Designing a helical minibinder for an HTH bat-type domain-containing protein

An arginine projects from a loop at the edge of this site, a positive charge beside a broad surface of phenylalanines, leucines and methionines. The target is an HTH bat-type domain-containing protein from Methanomicrobiales, and the binder has 64 residues arranged in three helices.

Target sequence: MRKLTISLTLGRAFVHFITTTAGFYEKIEVLEILKENAAKGYTLGVARIVLSPGCTLEPARFPPHFRILDTFESHGPEHICLVKVSMPQQFMHLLGWMDMEIIWERPLVFTRETVTFSCTGPEPALEKVVQFAKLLGTVTSVAYEQEDYRGYRLLPQLTEKERLVLATALGSGYYEYPRKISATELAEQLGYSKSTAIEYLRKAENKVIATLVKGDG

Starting binder: SLKLIIYYIDANFIYDVKQKGNYKRLETAIKYLREDAEEQGVEKKDLEKFIKLIKFLAKIYLNS

A model of the two together, with the target as the first chain:
Amino acid sequence: MRKLTISLTLGRAFVHFITTTAGFYEKIEVLEILKENAAKGYTLGVARIVLSPGCTLEPARFPPHFRILDTFESHGPEHICLVKVSMPQQFMHLLGWMDMEIIWERPLVFTRETVTFSCTGPEPALEKVVQFAKLLGTVTSVAYEQEDYRGYRLLPQLTEKERLVLATALGSGYYEYPRKISATELAEQLGYSKSTAIEYLRKAENKVIATLVKGDG
Amino acid sequence: SLKLIIYYIDANFIYDVKQKGNYKRLETAIKYLREDAEEQGVEKKDLEKFIKLIKFLAKIYLNS
């Protein structure tokens, strides 16, 4: 098992056609992945979005498949957001062949021109990741390291129950204003008492907020 | 995961093709993709598989 870190400059094919969000943001960092629902074709996560100078956060300027569900904190041009990224189920079927035996590290860092990511896996799988990166753009850096299986998380580690409760709350409109679901209804969907569901929500929220305030969770 | 990287890049691209109905832009993008991937020594079989995936995704968007 080895750790691979790749940086690439996005290719002409993609830069040429990414015009609807061009100039709006400087950087998007995927800080945490809360849920991946392959059957419904979406991923829920926490992202830091750094806007371009003079811009304000306007969710409608992002493509429809990239939805900002909530903003936890804003500091100047930086916004810590809950995001939902959707892809049709047919995409997920085709992508499954590329997702085996790889542990992806966070953060995933996107600027308008560059992508940087790290992953861990056996060398044959990592070689496929390098070939895939060359399809996305011009690879500018490839680095291999011996991987300590356990060490690489900077965000709070949510338990499986905390992730489930938070993800269900987000998908059901609990954090919308006005709310689309009550805490009692949310608890019923999860098979928990109201107090238990609220406990998991508060624990998850505290872990996320503490990371944002302290900067090192 | 790898899915998030692909979502960010390909979904934006494929979504714009559908919204704008611009198949010339798709053909041009595939041309650039071939040129840039070949310059980096990507094996032809991997390149052709990826192009087939891009075309398949574009077709799904047109039929949805």

All structures and binding outcomes here are computed predictions, and none has been measured. Each mutant is made from, and compared with, the best design so far, called the reference. Changes are always in the binder.

1. Y15H/Y32F/V42A/E43Q comes out far behind in the prediction. In the starting design, binder Y32 lies against target R12 and A13, and loop residue V42 against target K134 and L135; the other two positions contribute little contact. Shrinking V42 may remove useful hydrophobic surface, but the mutant cannot be placed reliably, so the cause stays open.

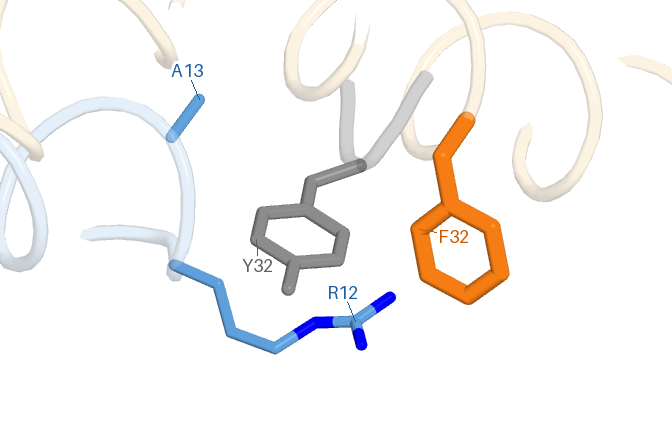
Y32F laid onto the earlier design's pose near target R12 and A13, with the old side chain gray, the new one orange and target residues blue. Dashes in these pictures mark polar contacts in a single prediction; only those that persist from model to model count as bonds in the text.

2. R25M/Q40K/V42L is a much poorer predicted binder, again with no dependable model of the complex. In the reference, binder R25 touches target F17, and Q40, on helix 2, hydrogen-bonds to the target backbone at K134, G137 and V139. Lysine would replace that amide with a positive charge near target K134, while leucine adds bulk close by. Any of the changes could be responsible.

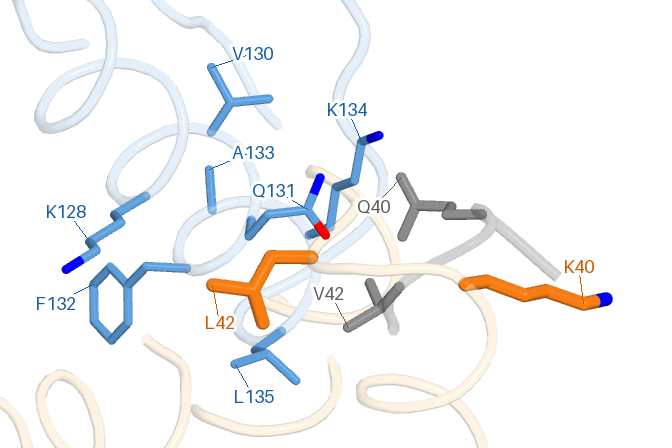
Q40K and V42L laid onto the earlier design's pose near target Q131, K134 and L135.

3. Y7H/Y8F/A11S/I60Y leaves predicted binding about the same and is not kept. On helix 1, H7 retains target V85 and M87 and exchanges M92 for H65 and F66. F8 lacks the hydroxyl that bonded to target Y25, but meets I28 and F66, which may compensate. S11 shifts from target H65 to P63, and Y60 newly reaches target P88.

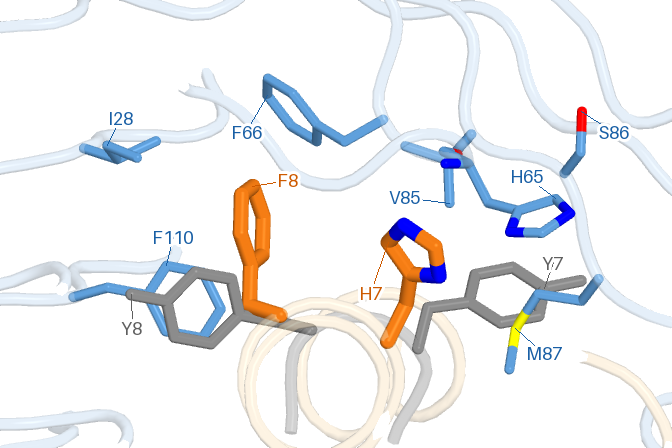
Y7H and Y8F among target I28, H65, F66, V85, M87 and F110.

4. With L2I/I6A/Y15W, the modelled interaction holds level and the reference stays. Binder I2 keeps target W104 and F132. A6 gives up target M87 and F132 but touches F91 and L95, while W15 finds target T21, P63 and P64. The larger ring may offset the smaller side chain at position 6.

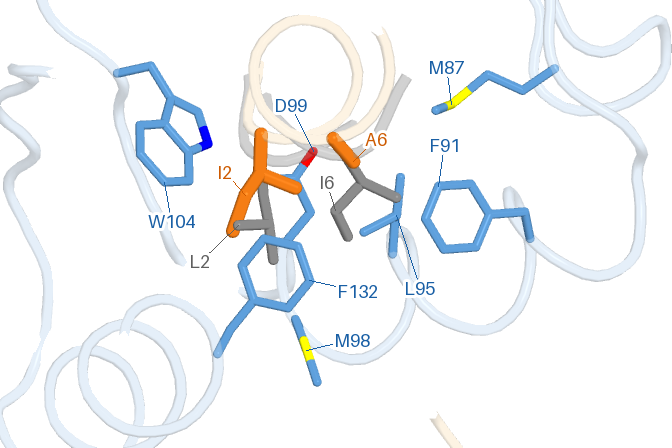
L2I and I6A near target M87, F91, L95, W104 and F132.

5. Y7H/D46I/I60Y comes out ahead in the prediction and becomes the reference. H7 stays against target V85 and M87, and Y60 rests on target P88. On helix 3, D46 only grazed target Q131 and L135, whereas I46 settles against Q131. Removing a carboxylate beside hydrophobic surface plausibly helps. Y7H and I60Y also appear in mutant 3, which hints at D46I, although that mutant's other changes blur the comparison.

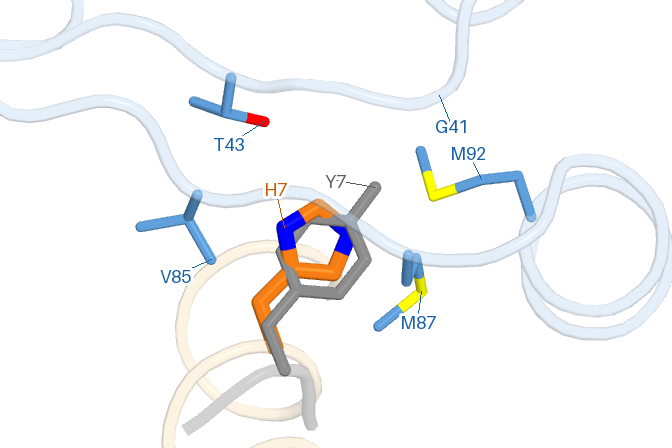
Y7H near target V85, M87 and M92.

6. Predicted binding is far weaker for L33V/Q40Y, and the mutant's placement is uncertain. Binder L33 had only glancing contact with target A13 and L135, while Q40 hydrogen-bonded to the target backbone at K134, G137 and V139. A rigid tyrosine ring may fit poorly where the flexible amide sat, though the two changes are not separated.

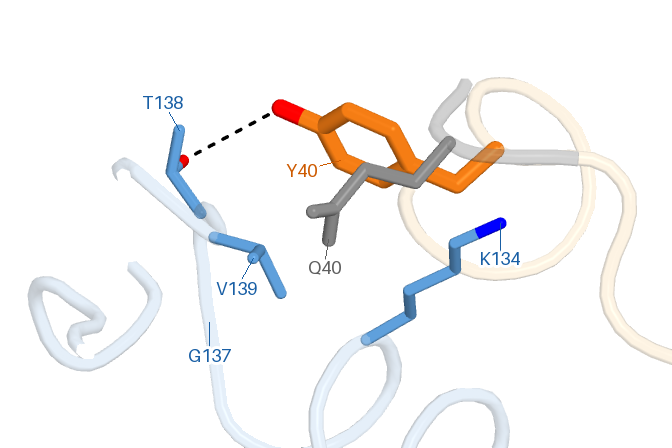
Q40Y beside target K134, G137, T138 and V139.

7. K3A/Y32D is computed to be strongly favorable and is carried forward. Binder Y32 merely touched target R12; D32 forms a salt bridge with it, adding to the acidic face of helix 2. On helix 1, K3 lay against target M92 and D99, and the small, uncharged A3 sits by F91 and M92. Binder N12 also gains a hydrogen bond to target H65. Charge pairing and a better fit against hydrophobic residues may both contribute.

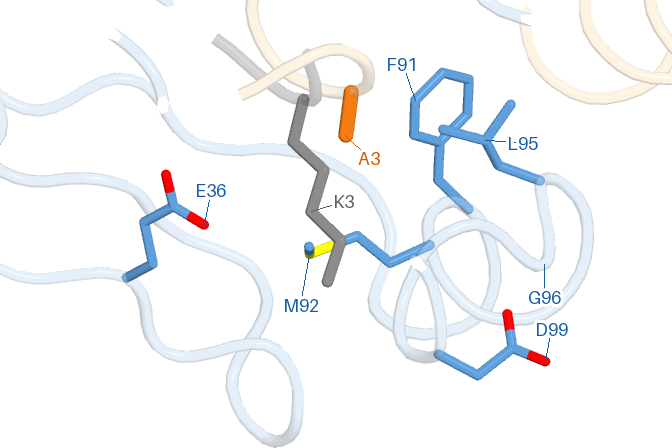
K3A near target F91, M92, L95 and D99.

8. The modelled interaction gets much weaker with E35Q/I46R, and no trustworthy complex emerges. Glutamine cannot reproduce the salt bridge from binder E35 to target R12. Arginine puts a positive charge where I46 touched target K128, Q131 and F132, so repulsion by the lysine is another possible cost.

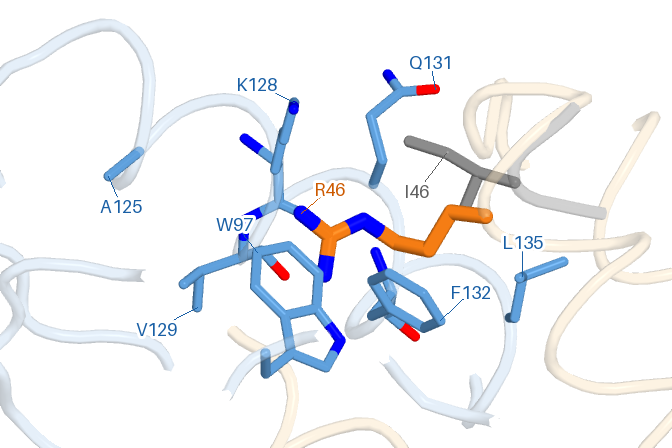
I46R laid onto the earlier design's pose near target K128, Q131 and F132.

9. D10Y/N12E/V42H falls far behind in the prediction, with its binding position unresolved. In the reference, binder D10 brushes target F14, N12 touches target F17 and hydrogen-bonds to H65, and V42 lies against target K134 and L135. A new charge beside F17 or a bulkier ring at position 10 or 42 could each disturb the fit.

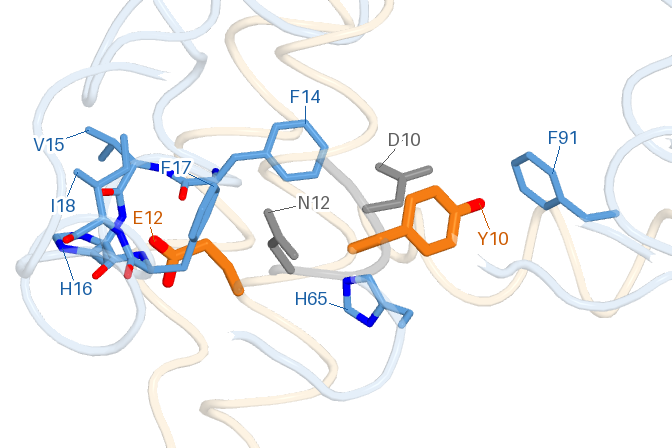
N12E and D10Y laid onto the earlier design's pose near target F14, F17 and H65.

10. L33W/G41N is computed to be strongly unfavorable. Binder L33 touched target A13 and F14; W33 keeps F14 and adds a hydrogen bond to the backbone of target L135. Position 41 scarcely meets the target either way. Helix 1 contacts rearrange, and binder N12 loses its bond to target H65. The large indole may shift the binder, or the loop may need glycine's flexibility.

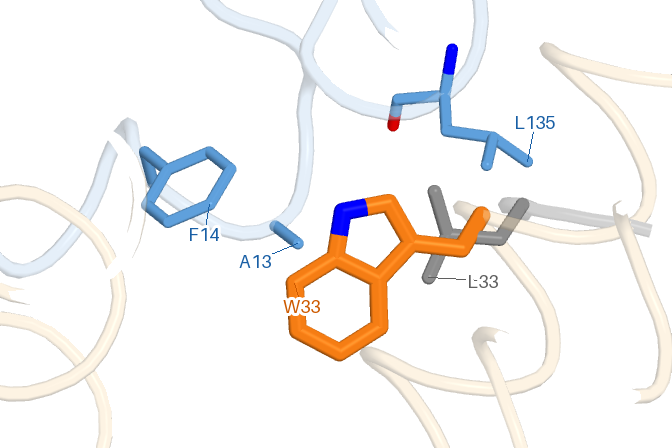
L33W beside target A13, F14 and L135.

11. D10L/N22D/K52Y/F56L is a better predicted binder and takes over as the reference. L10 of the binder sits against target F14, an aromatic surface better suited to leucine than to the aspartate that only skimmed it. On helix 3, K52 had no lasting contact, whereas Y52 hydrogen-bonds to target Q90 and covers L94. L56 gives up target L94 but keeps P88, Q90 and F91, and position 22 stays off the interface. The gain belongs to the set as a whole.

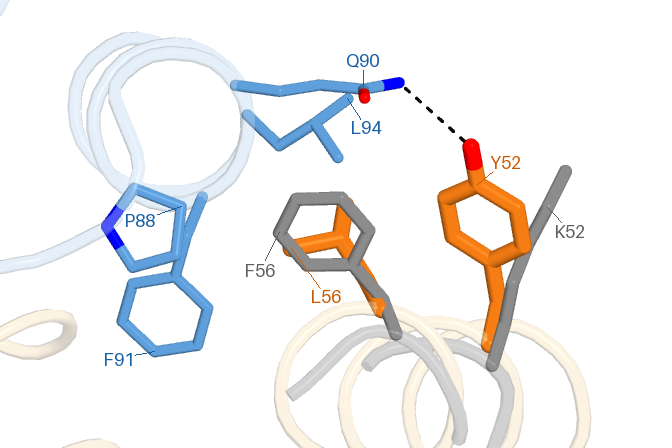
F56L and K52Y beside target P88, Q90, F91 and L94.

12. Y8F/I9V/A29G/L33V makes no real difference to predicted binding and is set aside. F8 again trades the hydrogen bond to target Y25 for contact with I28 and F66. The smaller side chains each yield some target surface: V9 loses V115, G29 draws away from A13, and V33 loses L135. Tolerance of L33V here points toward Q40Y in mutant 6, though the reference has since changed.

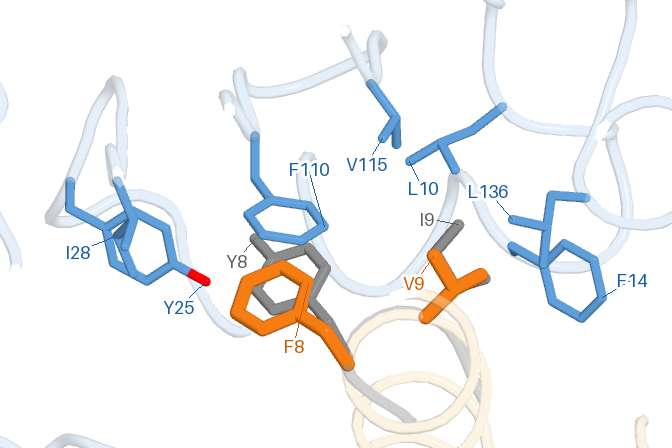
I9V and Y8F among target L10, F14, Y25, I28, F110 and V115.

13. For A3S/F50N/L53K/L57F, predicted binding is much weaker. On helix 3, F50 lay among target F14, F132, L135 and L136, and N50 keeps only L135. L53 covered target F91, L94 and L95, but K53 turns to W97. S3 loses target L95, and F57 exchanges target P88 for M87. The likeliest explanation is that polar side chains fill this hydrophobic surface poorly.

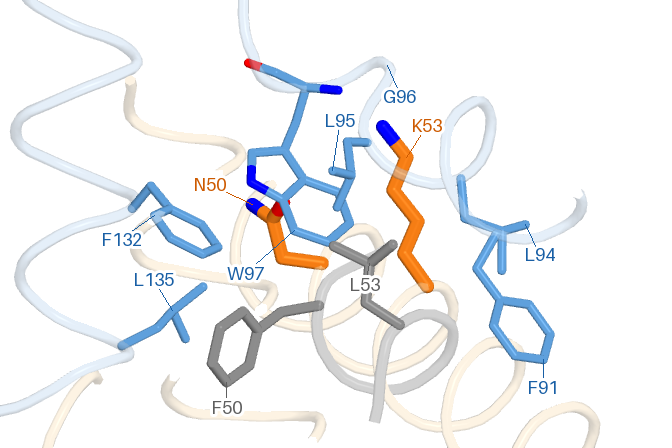
F50N and L53K near target F91, L94, L95, W97, F132 and L135.

14. I5K/A29I/Q40F/E43K is a far poorer predicted binder. Binder I5 rested on target W104, L108 and F117; K5 brings a charge among W104, F110 and F117, which is probably costly. F40 loses the side-chain hydrogen bond to the backbone of target K134. I29 gains target F14 and K43 forms a salt bridge with target E127, but these additions do not rescue the set.

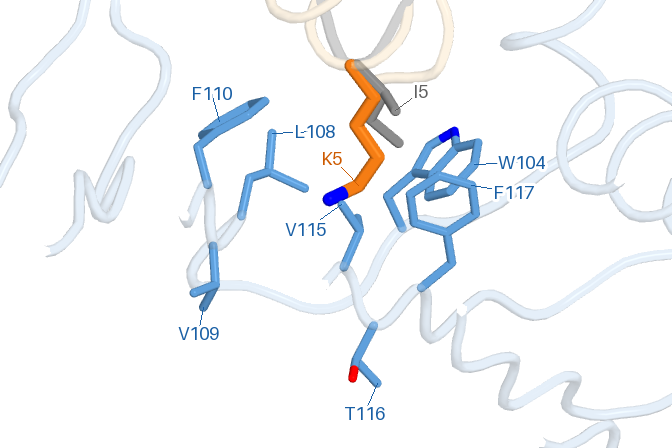
I5K among target W104, L108, F110 and F117.

15. L4Y/Q40L/E43D/Y52H comes out level in the prediction, so the reference stands. Y4 loses target M87 but spreads onto I33, T43 and F110, and D43 keeps its backbone bond to target Q131. H52 loses the hydrogen bond to target Q90, L40 the side-chain bond to target K134, and D32 its salt bridge. The wider contact of Y4 may compensate; in any case, glutamine at position 40 is not indispensable.

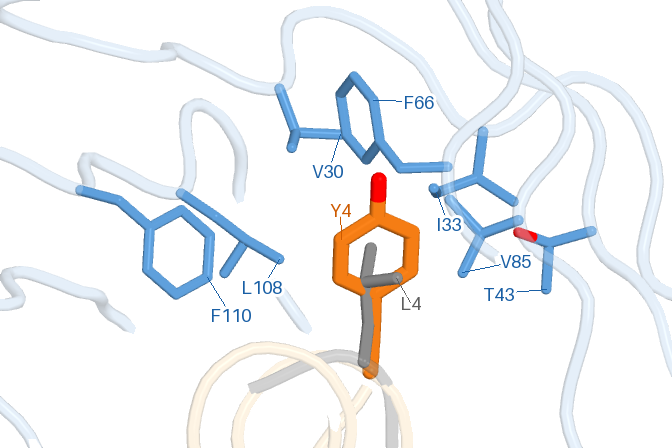
L4Y among target V30, I33, T43, V85, L108 and F110.

16. I9V/A37G is computed to be about neutral and is not adopted. As in mutant 12, binder V9 loses target V115 but retains L10, F14 and L136, so this pocket seems to accept a slightly smaller hydrophobic residue. Position 37 only grazes target L135, with or without its methyl group.

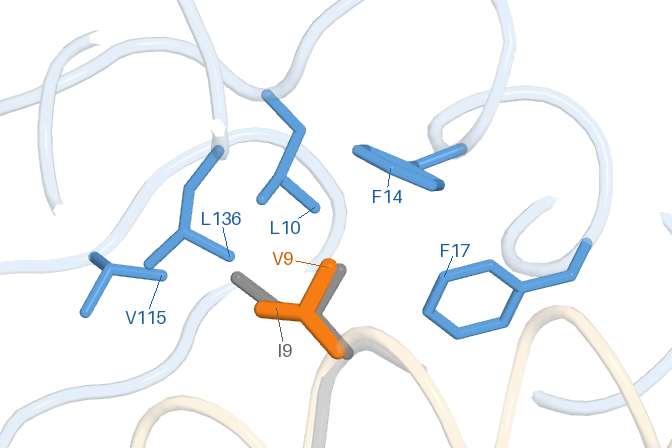
I9V among target L10, F14, V115 and L136.

17. Predicted binding is essentially unchanged by K20R/L56V, and the reference remains. Binder R20 touches target T20 just as lysine did. V56 keeps target Q90 but no longer reaches P88 or F91, perhaps at little cost because binder L57 covers both in the reference.

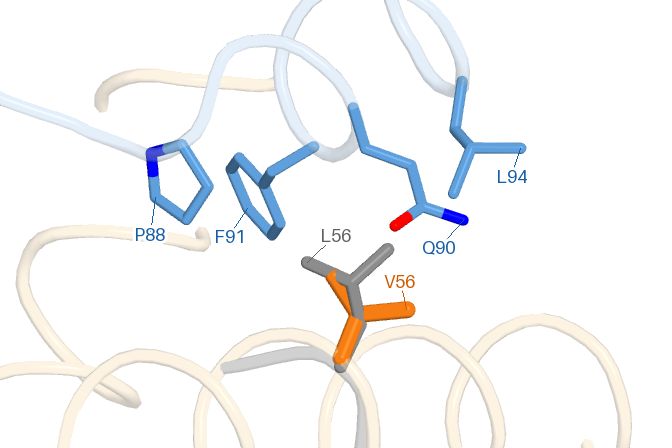
L56V beside target P88, Q90, F91 and L94.

The best design overall is mutant 11, which comes out far ahead of the start in the prediction and has a confidently modelled interface. It carries K3A/Y7H/D10L/N22D/Y32D/D46I/K52Y/F56L/I60Y.

Final binder: SLALIIHYILANFIYDVKQKGDYKRLETAIKDLREDAEEQGVEKKILEKFIYLIKLLAKYYLNS

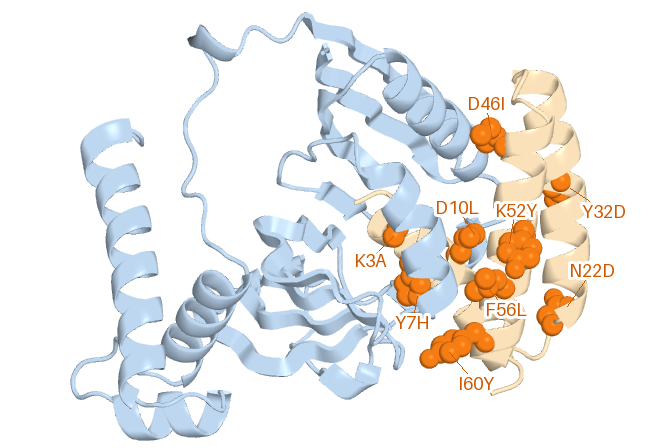
The whole final complex, with the target pale blue, the binder pale orange and side chains that differ from the start as orange spheres.

The predictions favor a hydrophobic center with polar partners at its rim. On helix 1, binder positions 2, 4, 5, 6, 9 and 10 suit nonpolar side chains facing the target's strands and its F14, F132 and L136, with some latitude in size. Alanine fits at position 3, and asparagine at 12 offers a hydrogen bond to target H65. On helix 3, the favored arrangement has isoleucine at 46, phenylalanine at 50 and leucine at 53, covering target F91, L94, L95, F132 and L135, with tyrosines at 52 and 60 reaching target Q90 and P88. Helix 2 does best with acidic residues at 32, 35 and 36 facing target R12.

The predictions argue against charged or polar residues at binder positions 5, 46, 50 and 53, neutralizing E35, tryptophan at 33, lysine or aromatic rings at 40, and replacing V42. These warnings all come from combined changes, so each is provisional.